# Side chains at the interface of a minibinder and an Smr domain-containing protein

The target was an Smr domain-containing protein, with this sequence: MASKPRFIMCTCTGECPGFKNVNFWKLLNFVRNELDVEYAVIHPQLCVDDGERFLEDLLRPEVKLVIGACDPRMQKKMLRDAFEKKGIAFEDAVVALDLRNMTTEEAMAKVKEAMDGTRNE

The starting design was an 82-residue minibinder: DKEIERKLYELEQDALNAKSADDKAINGMEYGKYISKHGSKESARRLEEVLKIIAEKNPEKSNNYYQFRHFVSQVLRKFGLQ

Modelled complex:
């Protein structure tokens, strides 16, 4: 049974130039306060050792994620090992969003669209 | 290690031979991740050379390229090259 999605903003260490116009804290507070999510978190880099351990602790069949980060194809490839280790298909668990080259308001709108599409009441 | 060297070669070729600049960067990220986990100082030097080749072949730089470049810098730092 699907539960409320969880939002993860992966900031790519904060140094990716594509996020220069996104206020991560405003985005996070919008999502956690205004959207129907289980929770919202920021993680600096999901694709390296500690990010992979975080995903391994988190992933179960009922967990659904909306990940705001880089190119969705890059997300899939870079996170593959953690998902394979848990026996969970990335496509079944994740709505991957590219939030680069957006303003904070555009990013908020994109996350809202994704949450509306994945909401299970 | 024979399996590591085979995989390093495959990932290098995947990055260099990808059809688009974005796909080169995406595959380059996967190559860099494998080097971070299983590679050596020599592998990291090769990763930097692959970044330079991709940059030279693709003069217009996208967000995927800059993300790859940033990741390469992290790998080089891990191996004491930066």
């Amino acid at each position: 049974m699907a539960s409320k999605p969880r939002f993860i903003m992966c900031t790519c260490t904060g140094e990716c130039p594509g996020f220069k116009n996104v206020n991560f804290w405003k985005l996070l507070n919008f999502v956690r306060n205004e959207l129907d999510v289980e929770y919202a978190v920021i993680h600096p880099q999901l694709c390296v050792d500690d990010g992979e351990r975080f995903l391994e602790d988190l992933l179960r069949p009922e967990v659904k994620l909306v990940i705001g980060a880089c190119d969705p194809r890059m997300q899939k490839k870079m996170l593959r090992d953690a998902f394979e280790k848990k026996g969970i298909a990335f496509e079944d668990a994740v709505v991957a969003l590219d939030l680069r080259n957006m303003t904070t308001e555009e990013a908020m709108a994109k996350v809202k669209e994704a949450m509306d599409g994945t909401r299970n009441e | 290690d024979k399996e590591i060297e085979r995989k390093l070669y495959e990932l290098e070729q995947d990055a260099l031979n990808a059809k688009s600049a974005d796909d080169k960067a995406i595959n380059g990220m996967e190559y860099g991740k494998y080097i971070s986990k299983h590679g050596s100082k020599e592998s990291a030097r090769r990763l930097e050379e692959v970044l330079k080749i991709i940059a030279e072949k693709n003069p217009e730089k996208s967000n995927n390229y800059y993300q790859f470049r940033h990741f390469v810098s992290q790998v080089l730092r891990k191996f004491g090259l930066q």

Every structure and every verdict here came from computation, and no affinity was measured.

## The binder's second helix

With lysine 33 to isoleucine in place, the first mutant was predicted to fall far short of the starting design, our reference. The binder's Lys33 had formed a salt bridge with the target's Glu52 and hydrogen bonds to the backbone of Cys47 and Met78. Isoleucine touched those last two residues but had no amino group to bond with, and the binder's Phe71 also lost contact with Met78. Hydrophobic contact alone was apparently a poor substitute.

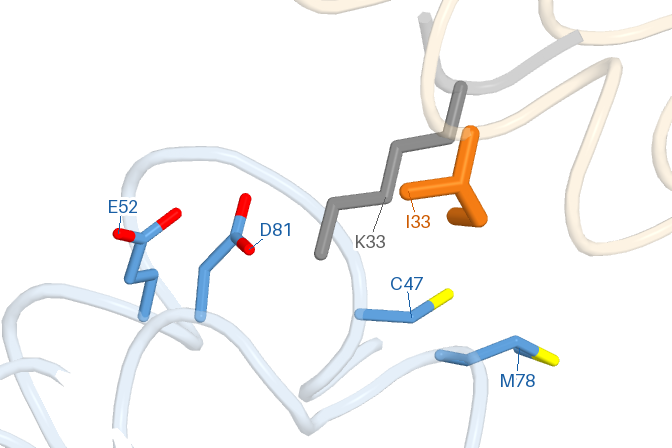
Lysine 33 to isoleucine near the target's Cys47, Glu52, Met78 and Asp81, with the old side chain gray, the new one orange and target residues blue. Each close-up shows one of several predicted models, with close polar atoms joined by dashes; the discussion ignores those that don't recur across predictions.

Swap in aspartate 23 to alanine, asparagine 27 to leucine, glutamate 30 to methionine and lysine 37 to arginine, and the binder ended up weaker in the prediction. The first three replacements removed polar links to the target's Arg73, Lys77 and Arg80, respectively. Arg37 added a salt bridge to the target's Asp49, and the binder's Asp22 picked up Arg73. Stripping partners from a basic patch was a plausible cost, though no single replacement could be blamed.

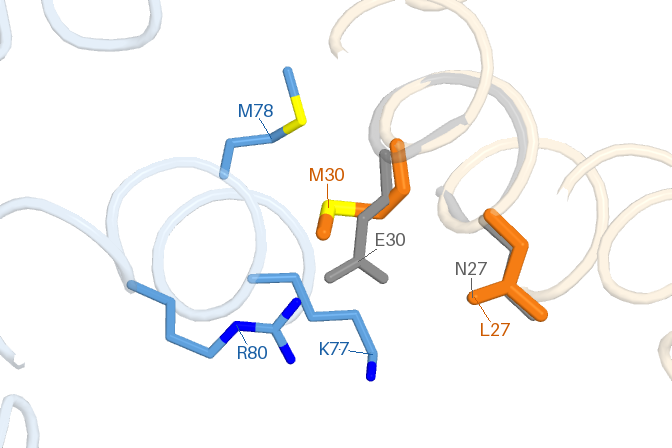
Glutamate 30 to methionine and asparagine 27 to leucine, with the target's Lys77, Met78 and Arg80.

With lysine 33 to tyrosine, the binder was predicted to grip the target worse. Tyrosine hydrogen-bonded to the target's Glu52 and Asp81 and lay against Met78, but the salt bridge and the bonds to the backbone were gone. Neighboring contacts shifted too, with the binder's Asn27 losing its bond to Lys77. A neutral hydroxyl seemed unable to stand in for a positive charge.

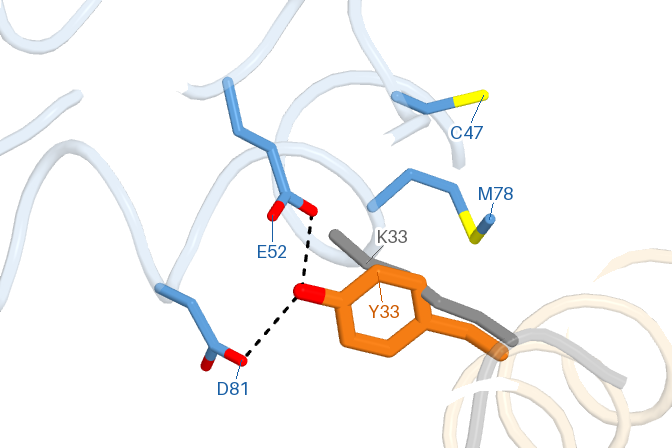
Lysine 33 to tyrosine, with the target's Cys47, Glu52, Met78 and Asp81.

When methionine 29 to alanine was engineered in, the target found the binder a tighter partner, by prediction, and this mutant became the reference. Alanine still touched the target's Met74 and Met78. On the binder's fourth helix, Tyr66 gained contacts with Cys16 and the backbone of Glu15, and Phe71 reached Cys47, although Asn63 and His70 each gave up some packing. Perhaps a smaller side chain between the proteins let them settle together more comfortably.

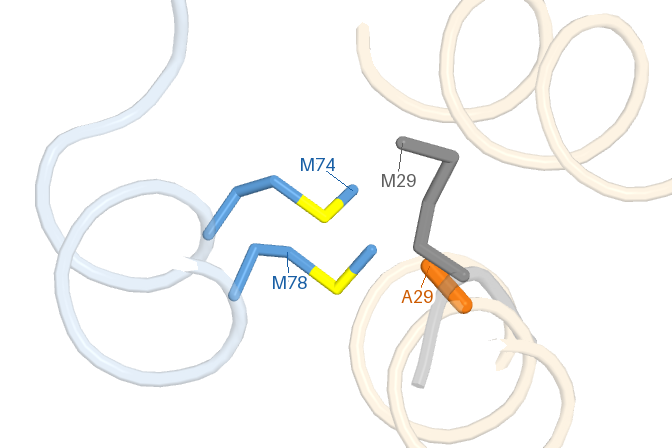
Methionine 29 to alanine, with the target's Met74 and Met78.

With lysine 37 to tyrosine in place, the binder appeared to match the reference in computed binding, so lysine stayed. Salt bridges to the target's Glu52 and Asp81 gave way to hydrogen bonds with Glu52 and the backbone of Asp49, plus packing on Glu52. The exchange seemed even, so the same replacement could behave differently just one helical turn from position 33.

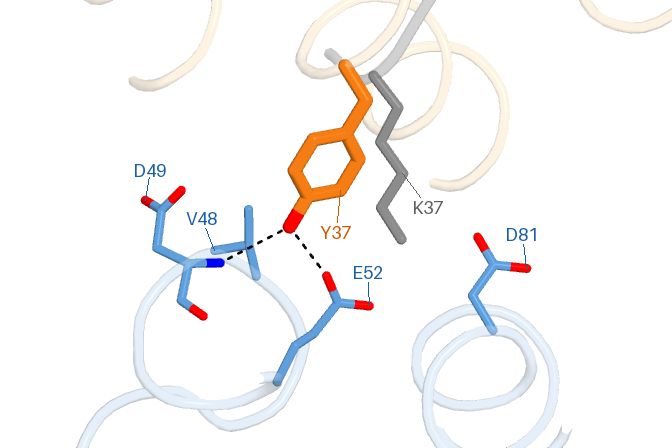
Lysine 37 to tyrosine, with the target's Val48, Asp49, Glu52 and Asp81.

Swapping in lysine 33 to glutamate left a far weaker binder in the model. All of the lysine's contacts disappeared, and the new carboxylate sat near the target's Asp81. An acid cannot donate hydrogen bonds to backbone carbonyls when ionized, and repulsion from this acidic patch probably added to the loss.

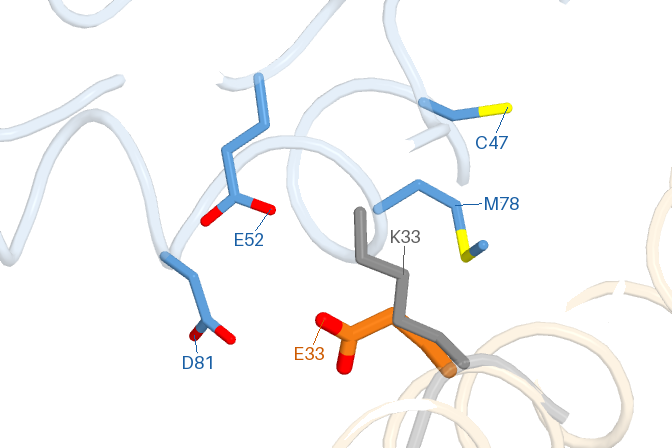
Lysine 33 to glutamate, with the target's Cys47, Glu52, Met78 and Asp81.

With isoleucine 26 to valine, glutamate 30 to lysine, lysine 33 to arginine and tyrosine 66 to phenylalanine, the predicted grip was worse. Arg33 preserved the lysine's bonds and added a salt bridge to the target's Asp81. However, Val26 lost the target's Met74, Lys30 faced Lys77 with a like charge, and Phe66 lost the hydrogen bond to Glu15's backbone while gaining Cys12. The charge reversal was a reasonable suspect, but this mutant could not judge any replacement separately.

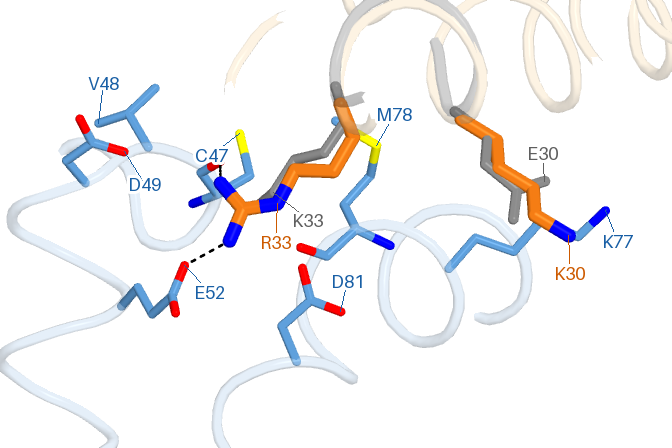
Lysine 33 to arginine and glutamate 30 to lysine, with target residues including Cys47, Glu52, Lys77, Met78 and Asp81.

## The fourth helix and the target's loops

With glutamine 67 to leucine engineered in, the target was expected to find the binder a looser partner. Leucine kept the packing on the target's Cys12 and Cys70 and added Met74, but could not hydrogen-bond to Arg100. The binder's Glu30 and Phe71 also lost packing, so the cost may have come from the missing bond, a poorer fit, or both.

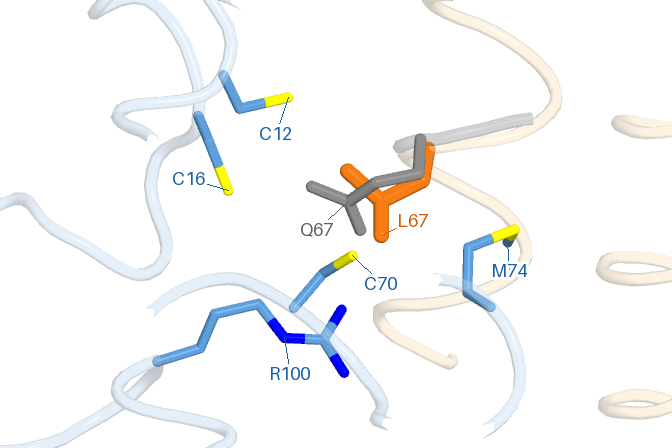
Glutamine 67 to leucine, with the target's Cys12, Cys16, Cys70, Met74 and Arg100.

With histidine 70 to leucine in place, the binder was predicted to outbind the reference, and it took over that role, carrying Ala29 with it. Histidine had touched and hydrogen-bonded to the target's Thr13. Leucine instead nestled against Cys12, Glu15 and Cys16, and its backbone bonded to Gln45. The binder's Gln74 also reached Val48. A nonpolar side chain seemed to suit this cysteine-rich loop, even though Asn27 and Tyr66 lost hydrogen bonds.

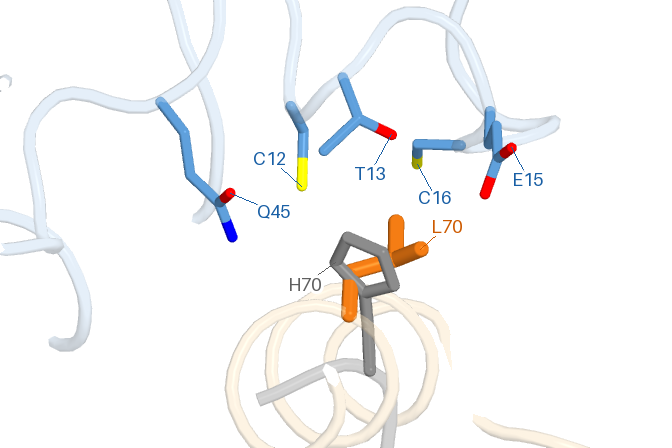
Histidine 70 to leucine, with the target's Cys12, Thr13, Glu15, Cys16 and Gln45.

Swap in asparagine 64 to aspartate, and the modelled binding ended up much like the reference's, so asparagine was kept. It had hydrogen-bonded to the target's Asp71 and Arg100. Aspartate formed a salt bridge with Arg100 but put a negative charge beside Asp71, and attraction and repulsion may have cancelled.

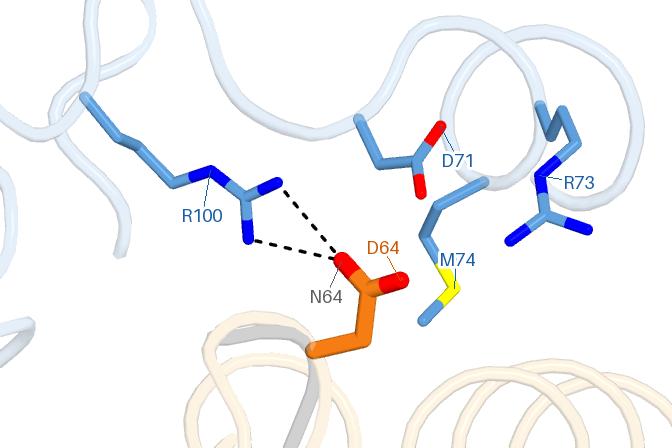
Asparagine 64 to aspartate, with the target's Asp71, Arg73, Met74 and Arg100.

With asparagine 63 to leucine, the predicted grip was about the same, and the reference stood. Hydrogen bonds with the target's Arg100 and Asn101 were exchanged for packing on Arg100. Arginine has a nonpolar stem beneath its charged tip, which could explain why either kind of neighbor served.

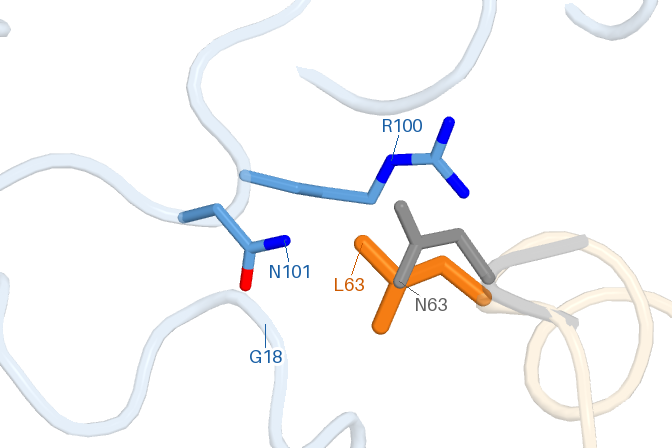
Asparagine 63 to leucine, with the target's Gly18, Arg100 and Asn101.

## Across both helices

When lysine 33 to tyrosine was engineered into the updated reference, the target met a looser partner in the prediction. This time the ring lay against the target's Met78, Arg80 and Asp81 and bonded to Asp81's backbone. Its contacts differed from the earlier tyrosine's, but both lacked the Glu52 salt bridge and the bonds to the Cys47 and Met78 backbone, strengthening the case that those mattered.

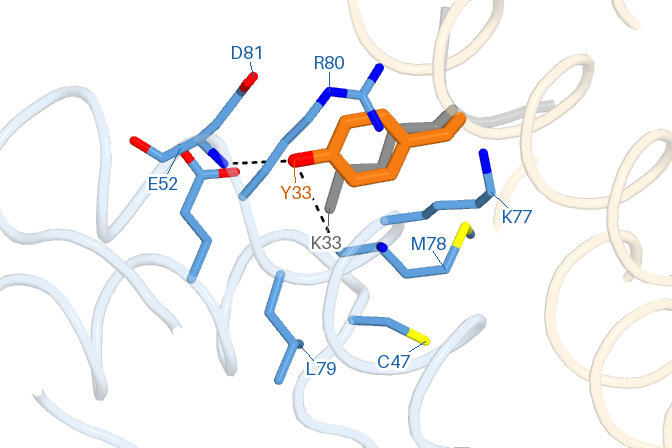
Lysine 33 to tyrosine, with target residues including Cys47, Glu52, Met78, Arg80 and Asp81.

With tyrosine 66 to tryptophan in place, the binder appeared level with the reference in predicted affinity, and the replacement was set aside. The larger ring kept the contact with the target's Pro17 and extended to Cys16. Aromatic rings often stack well on proline, but the extra surface brought no clear benefit here.

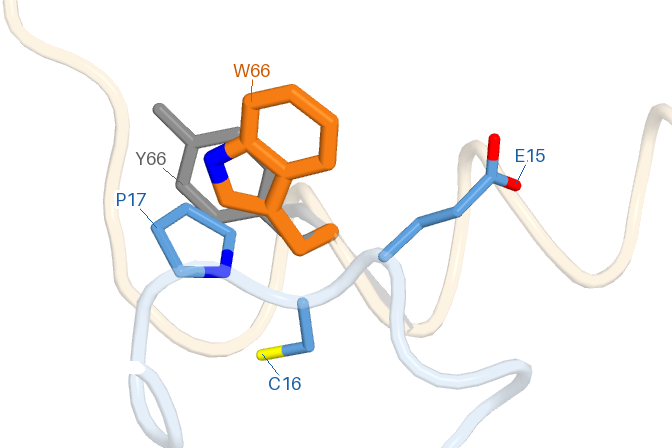
Tyrosine 66 to tryptophan, with the target's Glu15, Cys16 and Pro17.

Swapping in asparagine 63 to leucine, tyrosine 66 to tryptophan, glutamine 67 to histidine and phenylalanine 71 to isoleucine gave a stronger predicted binder, which became the reference. Leu63 now covered the target's Pro17, Gly18 and Arg100, while Trp66 spread across Cys12, Glu15, Cys16 and Pro17. His67 packed on Cys12 and Met74 without the glutamine's bond to Arg100, and Ile71 kept only Met78. The binder's Leu70 moved over to Thr13, and its Asn27 and Gln74 bonded to Lys77 and Gln45.

Leu63 and Trp66 had each made little difference alone. The gain may have come from the group repacking against the loop, but no member could be given the credit.

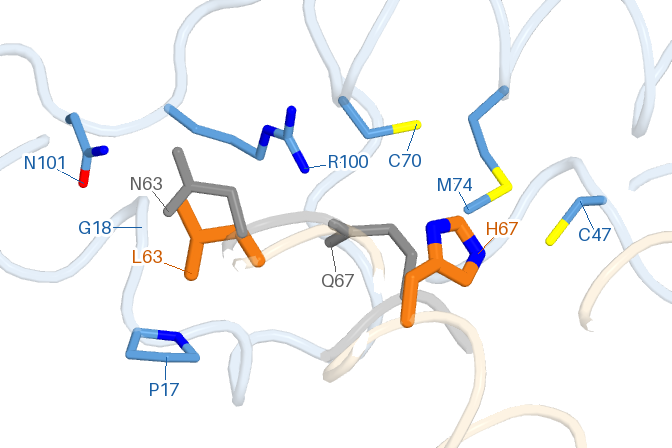
Glutamine 67 to histidine and asparagine 63 to leucine, with target residues including Pro17, Gly18, Met74 and Arg100.

With alanine 25 to threonine, leucine 63 to asparagine, tryptophan 66 to tyrosine and isoleucine 71 to phenylalanine, the computed grip was far worse. Asn63 left the target's Pro17 and Gly18, and Tyr66 held only Pro17. Phe71 regained Cys47 and Val48, and new salt bridges formed elsewhere, while Thr25 merely grazed Met74. The result fitted the idea that covering the loop mattered, although the replacements were not separated.

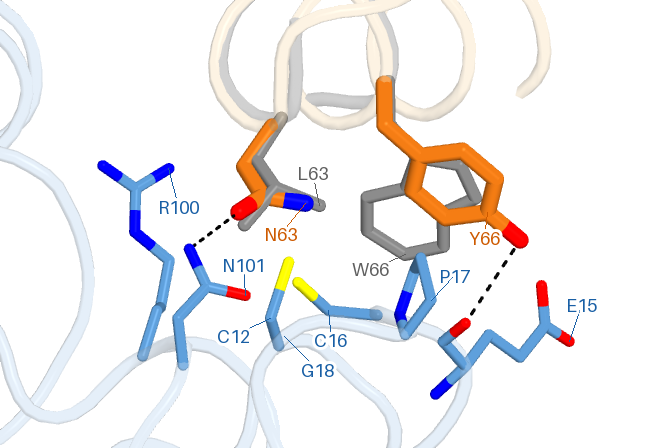
Leucine 63 to asparagine and tryptophan 66 to tyrosine, with target residues including Cys12, Glu15, Cys16, Pro17, Gly18 and Arg100.

With leucine 63 to phenylalanine engineered in, the target found an essentially unchanged partner, by prediction, and leucine remained. The ring covered the same target residues, Pro17, Gly18 and Arg100, and also reached Asn101. There seemed to be room for more bulk but little reward for it.

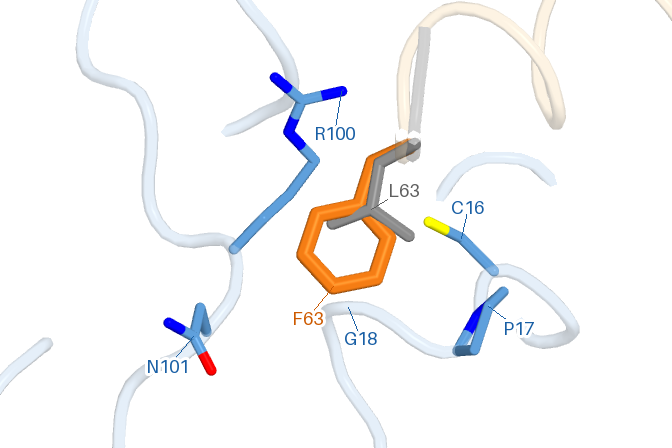
Leucine 63 to phenylalanine, with the target's Cys16, Pro17, Gly18, Arg100 and Asn101.

With alanine 29 to methionine, lysine 61 to phenylalanine, tryptophan 66 to tyrosine and leucine 70 to phenylalanine in place, the binder was predicted to underperform the reference badly. Met29 and Phe70 touched the same target residues as their predecessors, and position 61 had no lasting contact either way. Tyr66 lost the target's Cys12 but bonded to Glu15's backbone. Elsewhere, the binder's Lys33 lost its bond to Cys47, and its Ile71 left Met78. Added bulk might have disturbed the fit, though the contacts did not single out a cause.

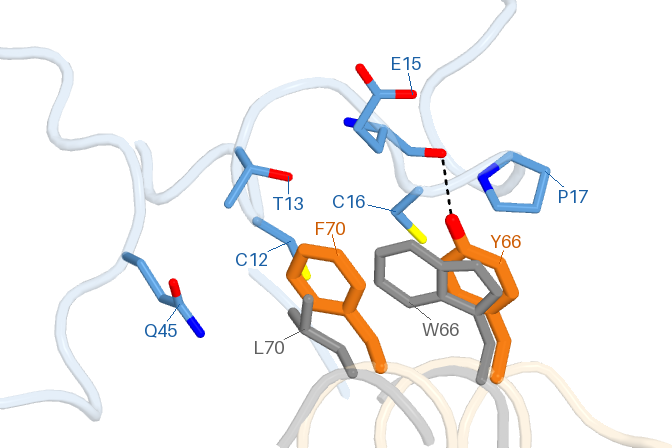
Tryptophan 66 to tyrosine and leucine 70 to phenylalanine, with the target's Cys12, Thr13, Glu15, Cys16, Pro17 and Gln45.

Swap in alanine 25 to glutamate, and the binder ended up with about the same predicted affinity, leaving the reference in place. Both side chains only brushed the target's Met74. The binder's Asp22 gained a salt bridge to Arg73, to no evident effect.

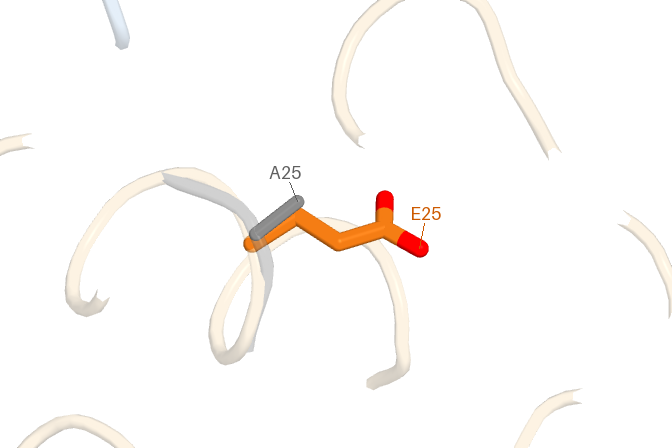
Alanine 25 to glutamate, with no target residue near enough to be drawn.

## What the target wanted

The best design carried Ala29, Leu63, Trp66, His67, Leu70 and Ile71. It was predicted to bind far better than the start, with a confidently modelled interface.

Its sequence was: DKEIERKLYELEQDALNAKSADDKAINGAEYGKYISKHGSKESARRLEEVLKIIAEKNPEKSLNYWHFRLIVSQVLRKFGLQ

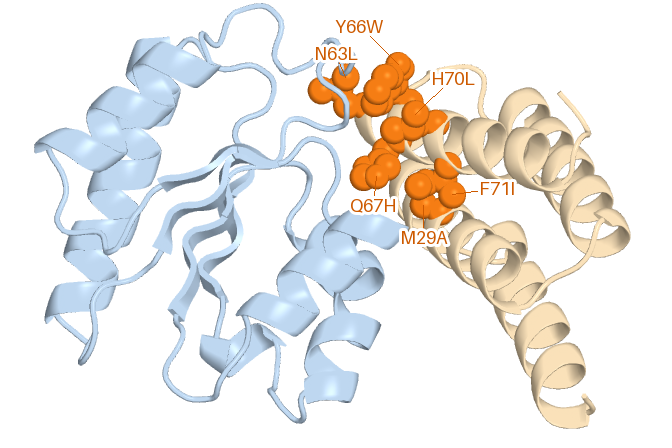
The final complex, with the target pale blue, the binder pale orange and side chains that differ from the start as orange spheres.

On the binder's second helix, the predictions favored lysine at 33, meeting the target's Glu52 and the backbone of Cys47 and Met78. Isoleucine, glutamate and tyrosine were all to be avoided there, whereas position 37 tolerated tyrosine. They preferred a small alanine at 29, against the target's Met74 and Met78. They also favored keeping the binder's Asp23, Asn27 and Glu30 opposite the basic Arg73, Lys77 and Arg80, with Ile26 packed alongside, although these were only changed in groups.

On the fourth helix, the predictions favored nonpolar cover for the target's loop from Cys12 to Gly18: leucine or phenylalanine at 63, tryptophan at 66 and leucine at 70. Position 64 accepted asparagine or aspartate beside the target's Arg100. His67 and Ile71 were supported only in combination with Leu63 and Trp66, and leucine at 67 was disfavored. Overall, the predictions favored close packing against that loop while keeping polar partners for the charged patches on the target's helices.